# Side-chain swaps in a minibinder against a DUF2249 protein

The target is a DUF2249 domain-containing protein from Bacteroidota, and the sequence here may represent just one domain of it.

Target sequence: MQTTDENIINVQEIEPRLRHQTIFNVFNTLMEGEHLLIHNNHDPKPVYYQLLELRGNIFSWEYLQQGPEWWDIKVTRTVPIIPTEKQEEIILNIPKVEPQQKHALIFKVFETQQPGASFIIHNNHDPKPVFYQLQALHGDTFSWDYLQQGPQWWDIRVSKNLESSK

The site is mostly helical, with adjoining loops. A 67-residue minibinder faces it with two helices.

Starting binder: QTPEEREEEREYRAEMASMRQTLPIVARRAKRSGKPLSRAQRRGVEGVKEMIPLKREEWRRVLERWQ

This is the structural model for those sequences.
Amino acid sequence: MQTTDENIINVQEIEPRLRHQTIFNVFNTLMEGEHLLIHNNHDPKPVYYQLLELRGNIFSWEYLQQGPEWWDIKVTRTVPIIPTEKQEEIILNIPKVEPQQKHALIFKVFETQQPGASFIIHNNHDPKPVFYQLQALHGDTFSWDYLQQGPQWWDIRVSKNLESSK
Amino acid sequence: QTPEEREEEREYRAEMASMRQTLPIVARRAKRSGKPLSRAQRRGVEGVKEMIPLKREEWRRVLERWQ
């Protein structure tokens, strides 16, 4: 459950291949002035360079603790979200989200996506209910593509269609 | 009884609560816009309505790829 407090990413609780992408996914949901906290057992400096390279100077990076055992970094978005032709694809690690917040998170990410952008739902079962909910709320404004259909993991790319011409 | 069964029950209840909340939101948005639901939106509403009455066992079978 996401409270009124901060977005804390406990990196060691995330599957290694998803760590950088998870940080980017949370960053992409931040409004100007909002921040996330990275909690890791080593310096996540590669994330700083990757974020700077991919997004430019739209964030600040503040070490709150620099080891030796733990690194805590406050990453603040310093400019508004701007439409671009190319957008980083967010991966949502749904099993790590509290049950009551899973659907709301997915809806928030969808609603803040720019036309033409996409995100990935990573889940431990078929999130078909979300498909029906998005369809009910938003009609044919999105596509739903299974990238993996079990048995252990479901990965779905949800793409927001380009705006209608008429 | 088992921890796994308790977690499944929490997941099921959260899923049902979310789906039940979707219907009034859709209705309220349609009323504010003054526009009827599109064909796609009606299909989504029907899908949600079909899932709401499912009990946990039936729910699991509908999502069978789950296990």
């Amino acid at each position: 459950m996401q409270t009124t407090d901060e977005n804390i990413i406990n990196v060691q609780e995330i599957e290694p291949r998803l760590r950088h992408q998870t940080i980017f996914n949370v960053f992409n949901t931040l409004m100007e002035g909002e921040h996330l906290l990275i909690h890791n057992n080593h310096d996540p400096k590669p994330v700083y360079y990757q974020l700077l390279e991919l997004r430019g100077n739209i964030f600040s990076w503040e070490y709150l603790q620099q080891g030796p055992e733990w690194w805590d970094i406050k990453v603040t978005r310093t400019v508004p979200i701007i439409p671009t032709e190319k957008q980083e694809e967010i991966i949502l690690n749904i099993p790590k989200v509290e049950p009551q917040q899973k659907h709301a998170l997915i809806f928030k990410v969808f609603e803040t996506q720019q036309p033409g952008a996409s995100f990935i739902i990573h889940n431990n079962h078929d999130p078909k209910p979300v498909f029906y909910q998005l369809q009910a709320l938003h009609g044919d404004t999105f596509s739903w593509d299974y990238l993996q259909q079990g048995p252990q993991w479901w990965d779905i790319r949800v793409s927001k269609n380009l705006e209608s011409s008429k | 009884q088992t921890p796994e069964e308790r977690e499944e029950e929490r997941e099921y209840r959260a899923e049902m609560a979310s789906m039940r909340q979707t219907l009034p939101i859709v209705a309220r948005r349609a009323k504010r816009s003054g526009k009827p639901l599109s064909r796609a939106q009606r299909r989504g509403v029907e899908g949600v309505k079909e899932m709401i009455p499912l009990k946990r066992e039936e729910w699991r079978r509908v999502l069978e790829r789950w296990q």

The structures and binding effects described here, however plausible, are computed rather than measured. Each round makes one swap in the reference, the best design so far, and compares the result with it.

## Round 1: R10H

Q: Is predicted binding impaired by R10H?

A: No, it's preserved, and the reference stays. In the binder's first helix, Arg10 forms a salt bridge with target Glu98 and rests against Pro99. Histidine keeps only the proline contact, suggesting that the bridge is dispensable, although a new one between binder Arg43 and target Asp140 may compensate.

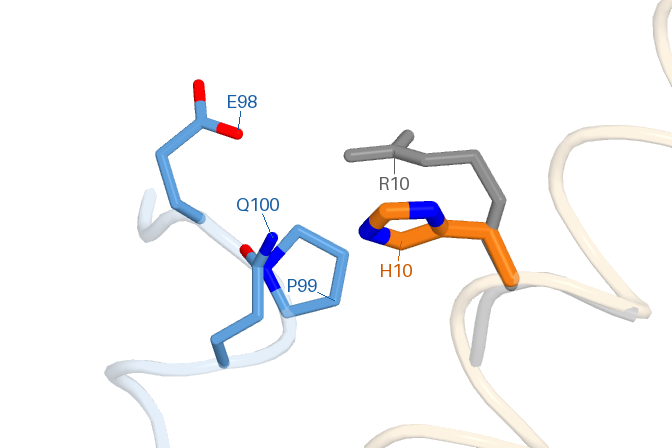
R10H beside target Glu98, Pro99 and Gln100, with the old side chain gray, the new one orange and the target's residues blue. The close-ups each come from a single predicted structure, whose polar contacts are dashed; the text follows the consensus of the predictions, so the two can differ.

## Round 2: V26M

Q: Would V26M tighten or loosen the modelled grip on the target?

A: Loosen it, so valine stays. Both side chains reach from the first helix to target Ala136 and Leu137, but with methionine, binder Thr22 and Ile25 lose packing against target Gln133 and Leu137, respectively. The longer chain may disturb a patch that compact valine fits well.

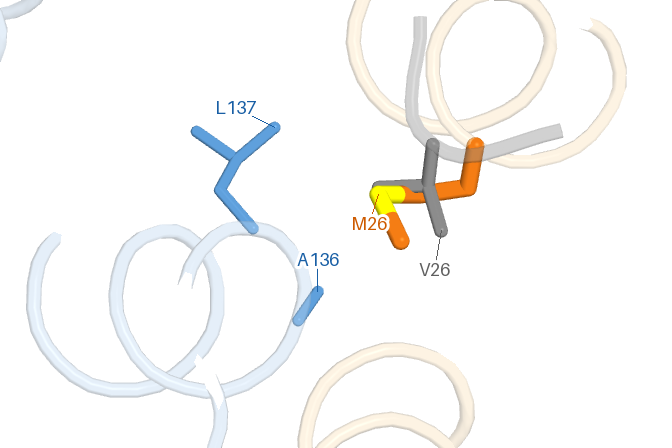
V26M with target Ala136 and Leu137.

## Round 3: L63F

Q: What consequence do you predict L63F has for target engagement?

A: Probably no change, and leucine stays. Late in the second helix, Leu63 leans on target His125, whereas phenylalanine meets Asp126, Lys128 and Pro129. The ring finds different partners without an evident advantage.

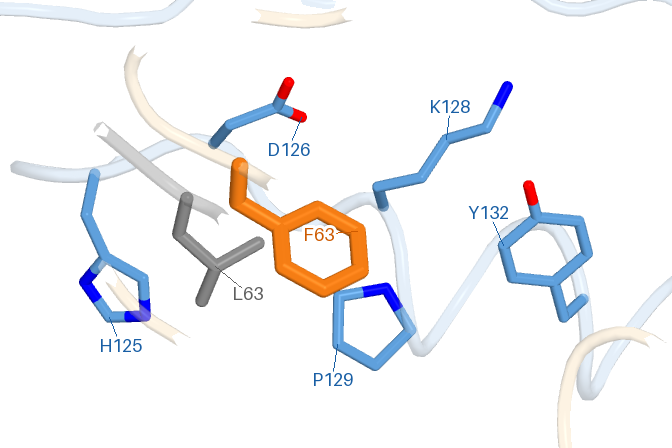
L63F with target His125, Asp126, Lys128, Pro129 and Tyr132.

## Round 4: Q41W

Q: How does predicted affinity change with Q41W?

A: It falls sharply, and the swap is dropped. Gln41, in the second helix, lies against target Ala136 and hydrogen-bonds to its backbone. Tryptophan keeps that bond, adds one to the target's Leu137 backbone and spreads onto His138 and Gly139. Farther away, binder Glu15 switches its hydrogen bond from target His103 to His125, so the bulky ring may be shifting how the binder sits.

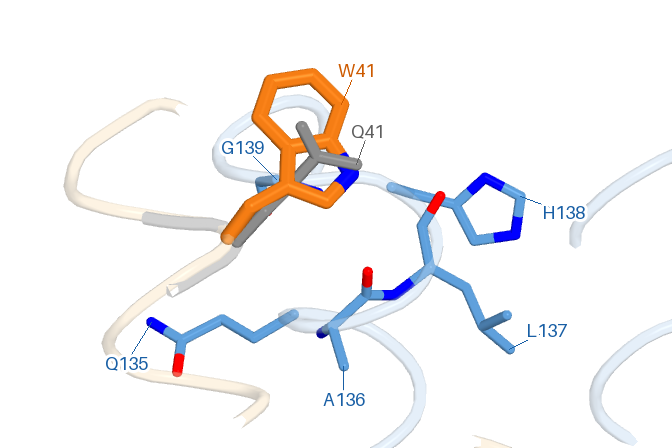
Q41W with target Gln135 through Gly139.

## Round 5: E11Q

Q: If E11Q were made, would you expect a stronger or weaker binder?

A: Neither; it is predicted to be comparable, and the reference stands. First-helix Glu11 touches target Pro99 and forms a salt bridge with Lys102. Glutamine keeps the packing and hydrogen-bonds to that lysine, so a neutral polar partner seems sufficient.

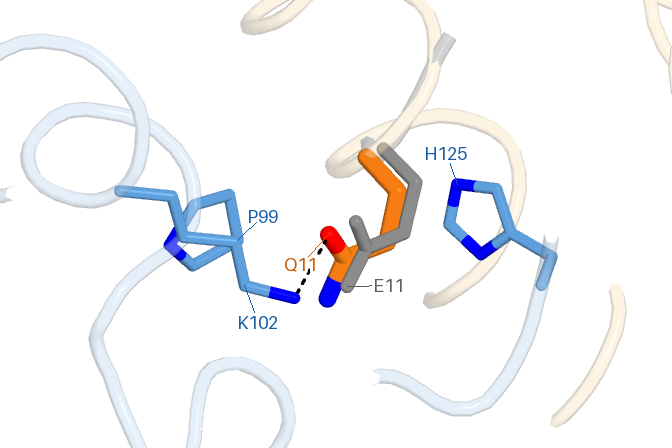
E11Q with target Pro99, Lys102 and His125.

## Round 6: M19T

Q: Is computed binding impaired by M19T?

A: Yes, impaired, so methionine stays. Met19 extends from the first helix to lie against target Gln133, while threonine only grazes that residue and Pro129. The short, polar side chain probably lacks the reach to fill this space.

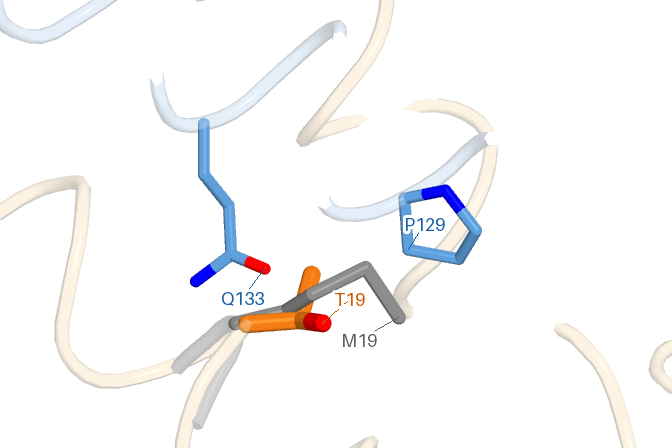
M19T with target Pro129 and Gln133.

## Round 7: Q67N

Q: Would Q67N tighten or loosen the predicted grip?

A: Neither, likely, and the reference is unchanged. Gln67, in the loop ending the binder, skims target Pro151, and asparagine skims Gln149 and Trp154 instead. Neither amide makes firm contact, which may be why shortening it matters little.

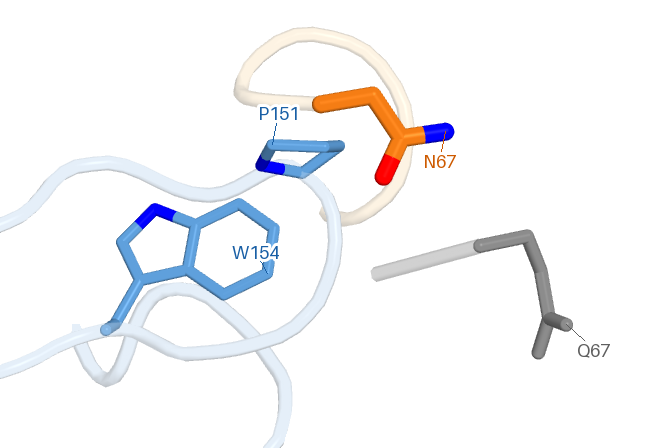
Q67N with target Pro151 and Trp154, the old binder overlaid on the new pose.

## Round 8: R65A

Q: What should R65A do to target engagement?

A: Probably nothing, by the prediction, and arginine stays. Neither side chain at this second-helix position holds a steady contact with the target. Binder Trp59 loses its contact with target Pro129 at no apparent cost.

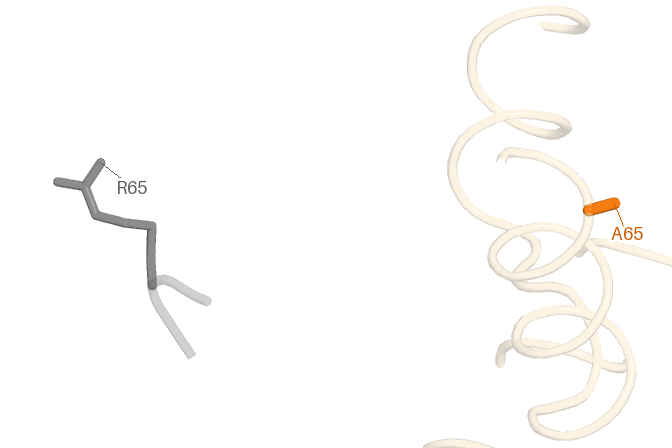
R65A with the old binder overlaid on the new pose and no target residue near enough to draw.

## Round 9: Q21E

Q: What happens to predicted affinity with Q21E?

A: It holds steady, and glutamine stays. This first-helix position has no lasting target partner before or after, so the added negative charge seems to have little to act on.

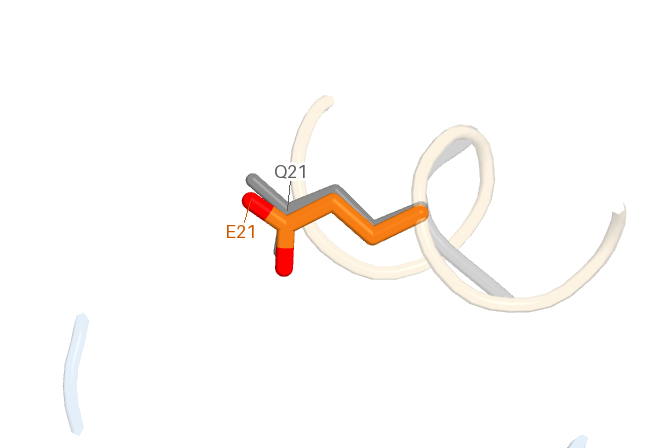
Q21E, with no target residue near enough to draw.

## Round 10: R43E

Q: With R43E, would you predict a stronger or weaker binder?

A: Stronger, as computed, and this becomes the reference. In the second helix, arginine and glutamate alike only brush target Gln135, so the contacts don't explain the gain. Reversing the charge could act over a longer range or within the binder. The bridge from binder Arg43 to target Asp140 appears in several earlier variants, none of them an improvement.

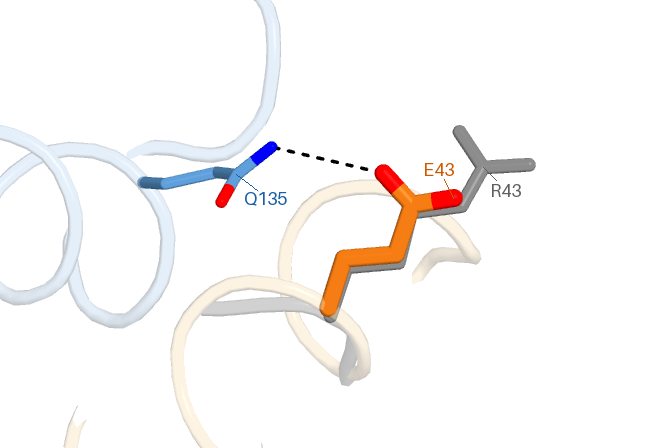
R43E with target Gln135.

## Round 11: E50R

Q: Is predicted binding impaired by adding E50R?

A: Not at all; it's enhanced, and the reference now carries R43E and E50R. Second-helix Glu50 has no steady target contact, while arginine just reaches target Tyr132. Binder Glu15 also gains packing against target Pro129. Arginine can interact favorably with aromatic rings, but so light a touch is an uncertain explanation.

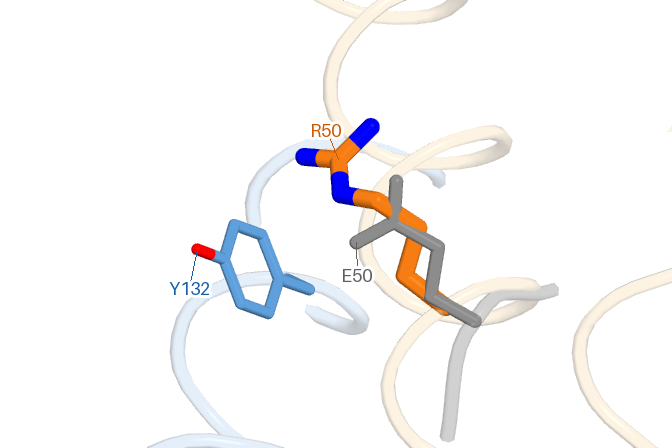
E50R with target Tyr132.

## Round 12: Q41K

Q: Would Q41K tighten or loosen the modelled grip?

A: Loosen it greatly, so glutamine stays. Lysine gives up both the packing and the backbone hydrogen bond at target Ala136, settling against His138 and Gly139. Taken with the tryptophan result, this suggests that the position needs a neutral hydrogen-bond donor of modest size.

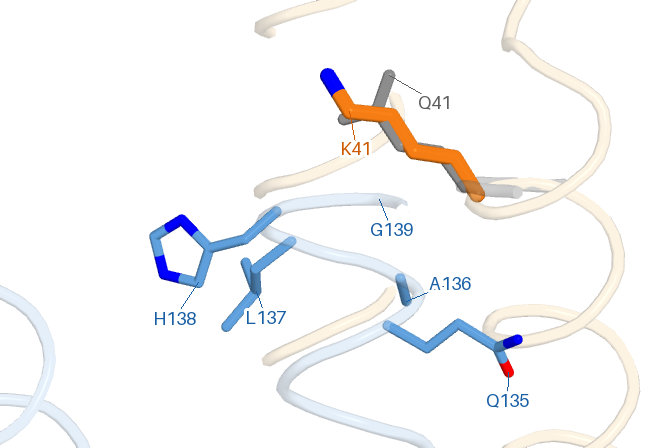
Q41K with target Gln135 through Gly139.

## Round 13: E15K

Q: What consequence do you expect E15K to have for target engagement?

A: Much weaker engagement is predicted, and the swap is dropped. In the reference, first-helix Glu15 nestles against target His103 and Pro129. Lysine leaves both to hydrogen-bond with target His125, and binder Lys55 also loses target Pro129. The lost packing may be responsible, perhaps along with placing a positive charge in the region of target Lys102.

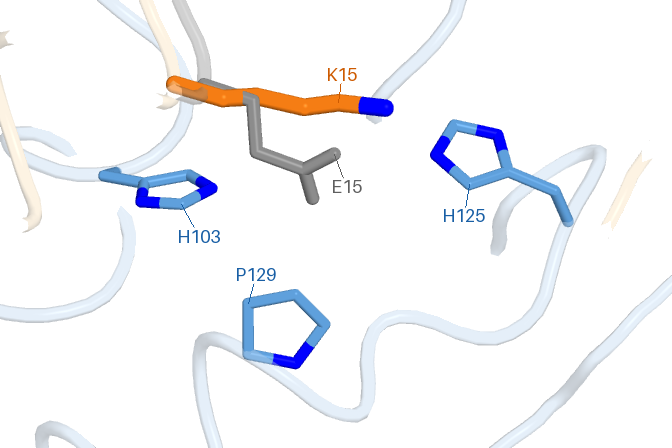
E15K with target His103, His125 and Pro129.

## Round 14: R65A

Q: With R43E and E50R in place, how does R65A change predicted affinity?

A: It falls steeply, so arginine stays. Position 65 still has no steady target contact, leaving no direct explanation. Elsewhere, binder Glu15 and Met51 lose packing against target Pro129, as does binder Gln41 against target Ala136, while binder Ile25 and Leu63 gain contacts. This hints at a shifted fit, and a swap tolerated in one sequence can evidently be costly in another.

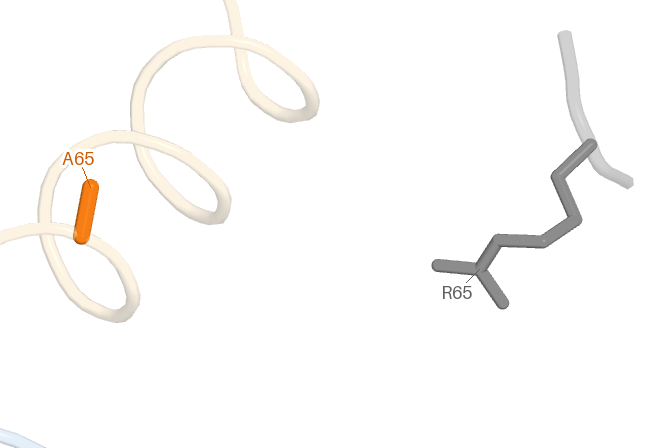
R65A, the old binder superimposed on the new pose, with no target residue close enough to show.

## Round 15: L54I

Q: If L54I were made, would you expect a stronger or weaker binder?

A: Neither; the prediction is comparable, and leucine stays. These equally sized hydrophobic side chains make no persistent target contact from this second-helix position, so the different branching apparently matters little.

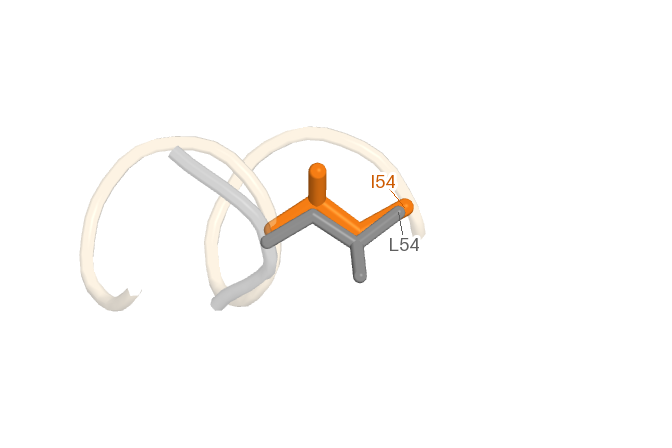
L54I, with no target residue close enough to show.

## Round 16: E7H

Q: Is modelled binding impaired by E7H?

A: No, it's preserved, and the reference stands. Early in the first helix, Glu7 grazes target Pro99, and histidine sits more fully against it. That extra packing at the edge of the site brings no clear benefit.

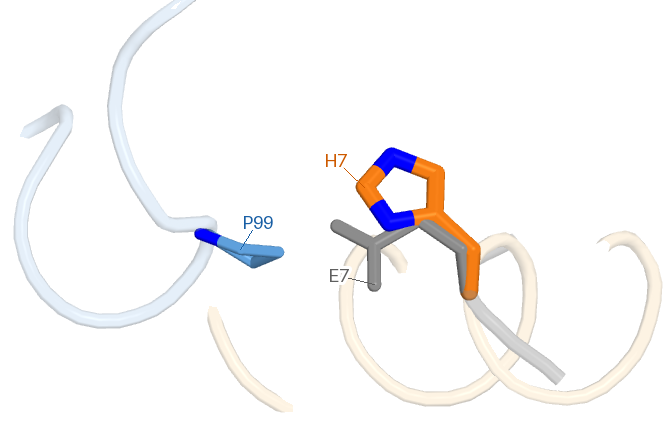
E7H with target Pro99, the old binder overlaid on the new pose.

## The design with R43E and E50R

The best design overall carries R43E and E50R. It is predicted to be a far better binder than the start, and its interface is modelled with confidence.

Final binder: QTPEEREEEREYRAEMASMRQTLPIVARRAKRSGKPLSRAQREGVEGVKRMIPLKREEWRRVLERWQ

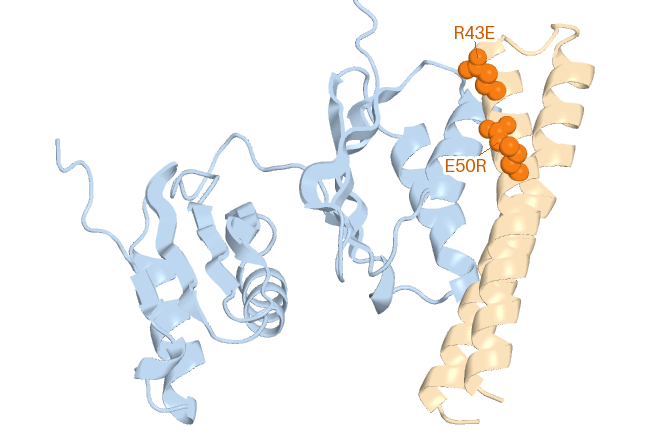
The final complex, target pale blue and binder pale orange, with the R43E and E50R side chains as orange spheres.

## What this target wants

On the binder's first helix, the predictions favor glutamate at 15 against target His103 and Pro129, a long hydrophobic side chain at 19, and compact valine at 26 against target Ala136 and Leu137. Binder positions 10 and 11, beside target Pro99, each tolerate a polar replacement that gives up the salt bridge.

On the second helix, they favor glutamine at 41, bonded to the backbone of target Ala136, together with glutamate at 43 and arginine at 50, although those two hardly meet the target.

Several untested positions also carry the modelled interface. The hydroxyl-bearing binder residues Ser18 and Thr22 hydrogen-bond to target Gln133, binder Gly44 makes a backbone hydrogen bond with target Gln135, and the binder's hydrophobic Val48 and Met51 cover target Tyr132.

The predictions argue against lysine at 15, threonine at 19, methionine at 26, tryptophan or lysine at 41, and alanine at 65 once Glu43 and Arg50 are present.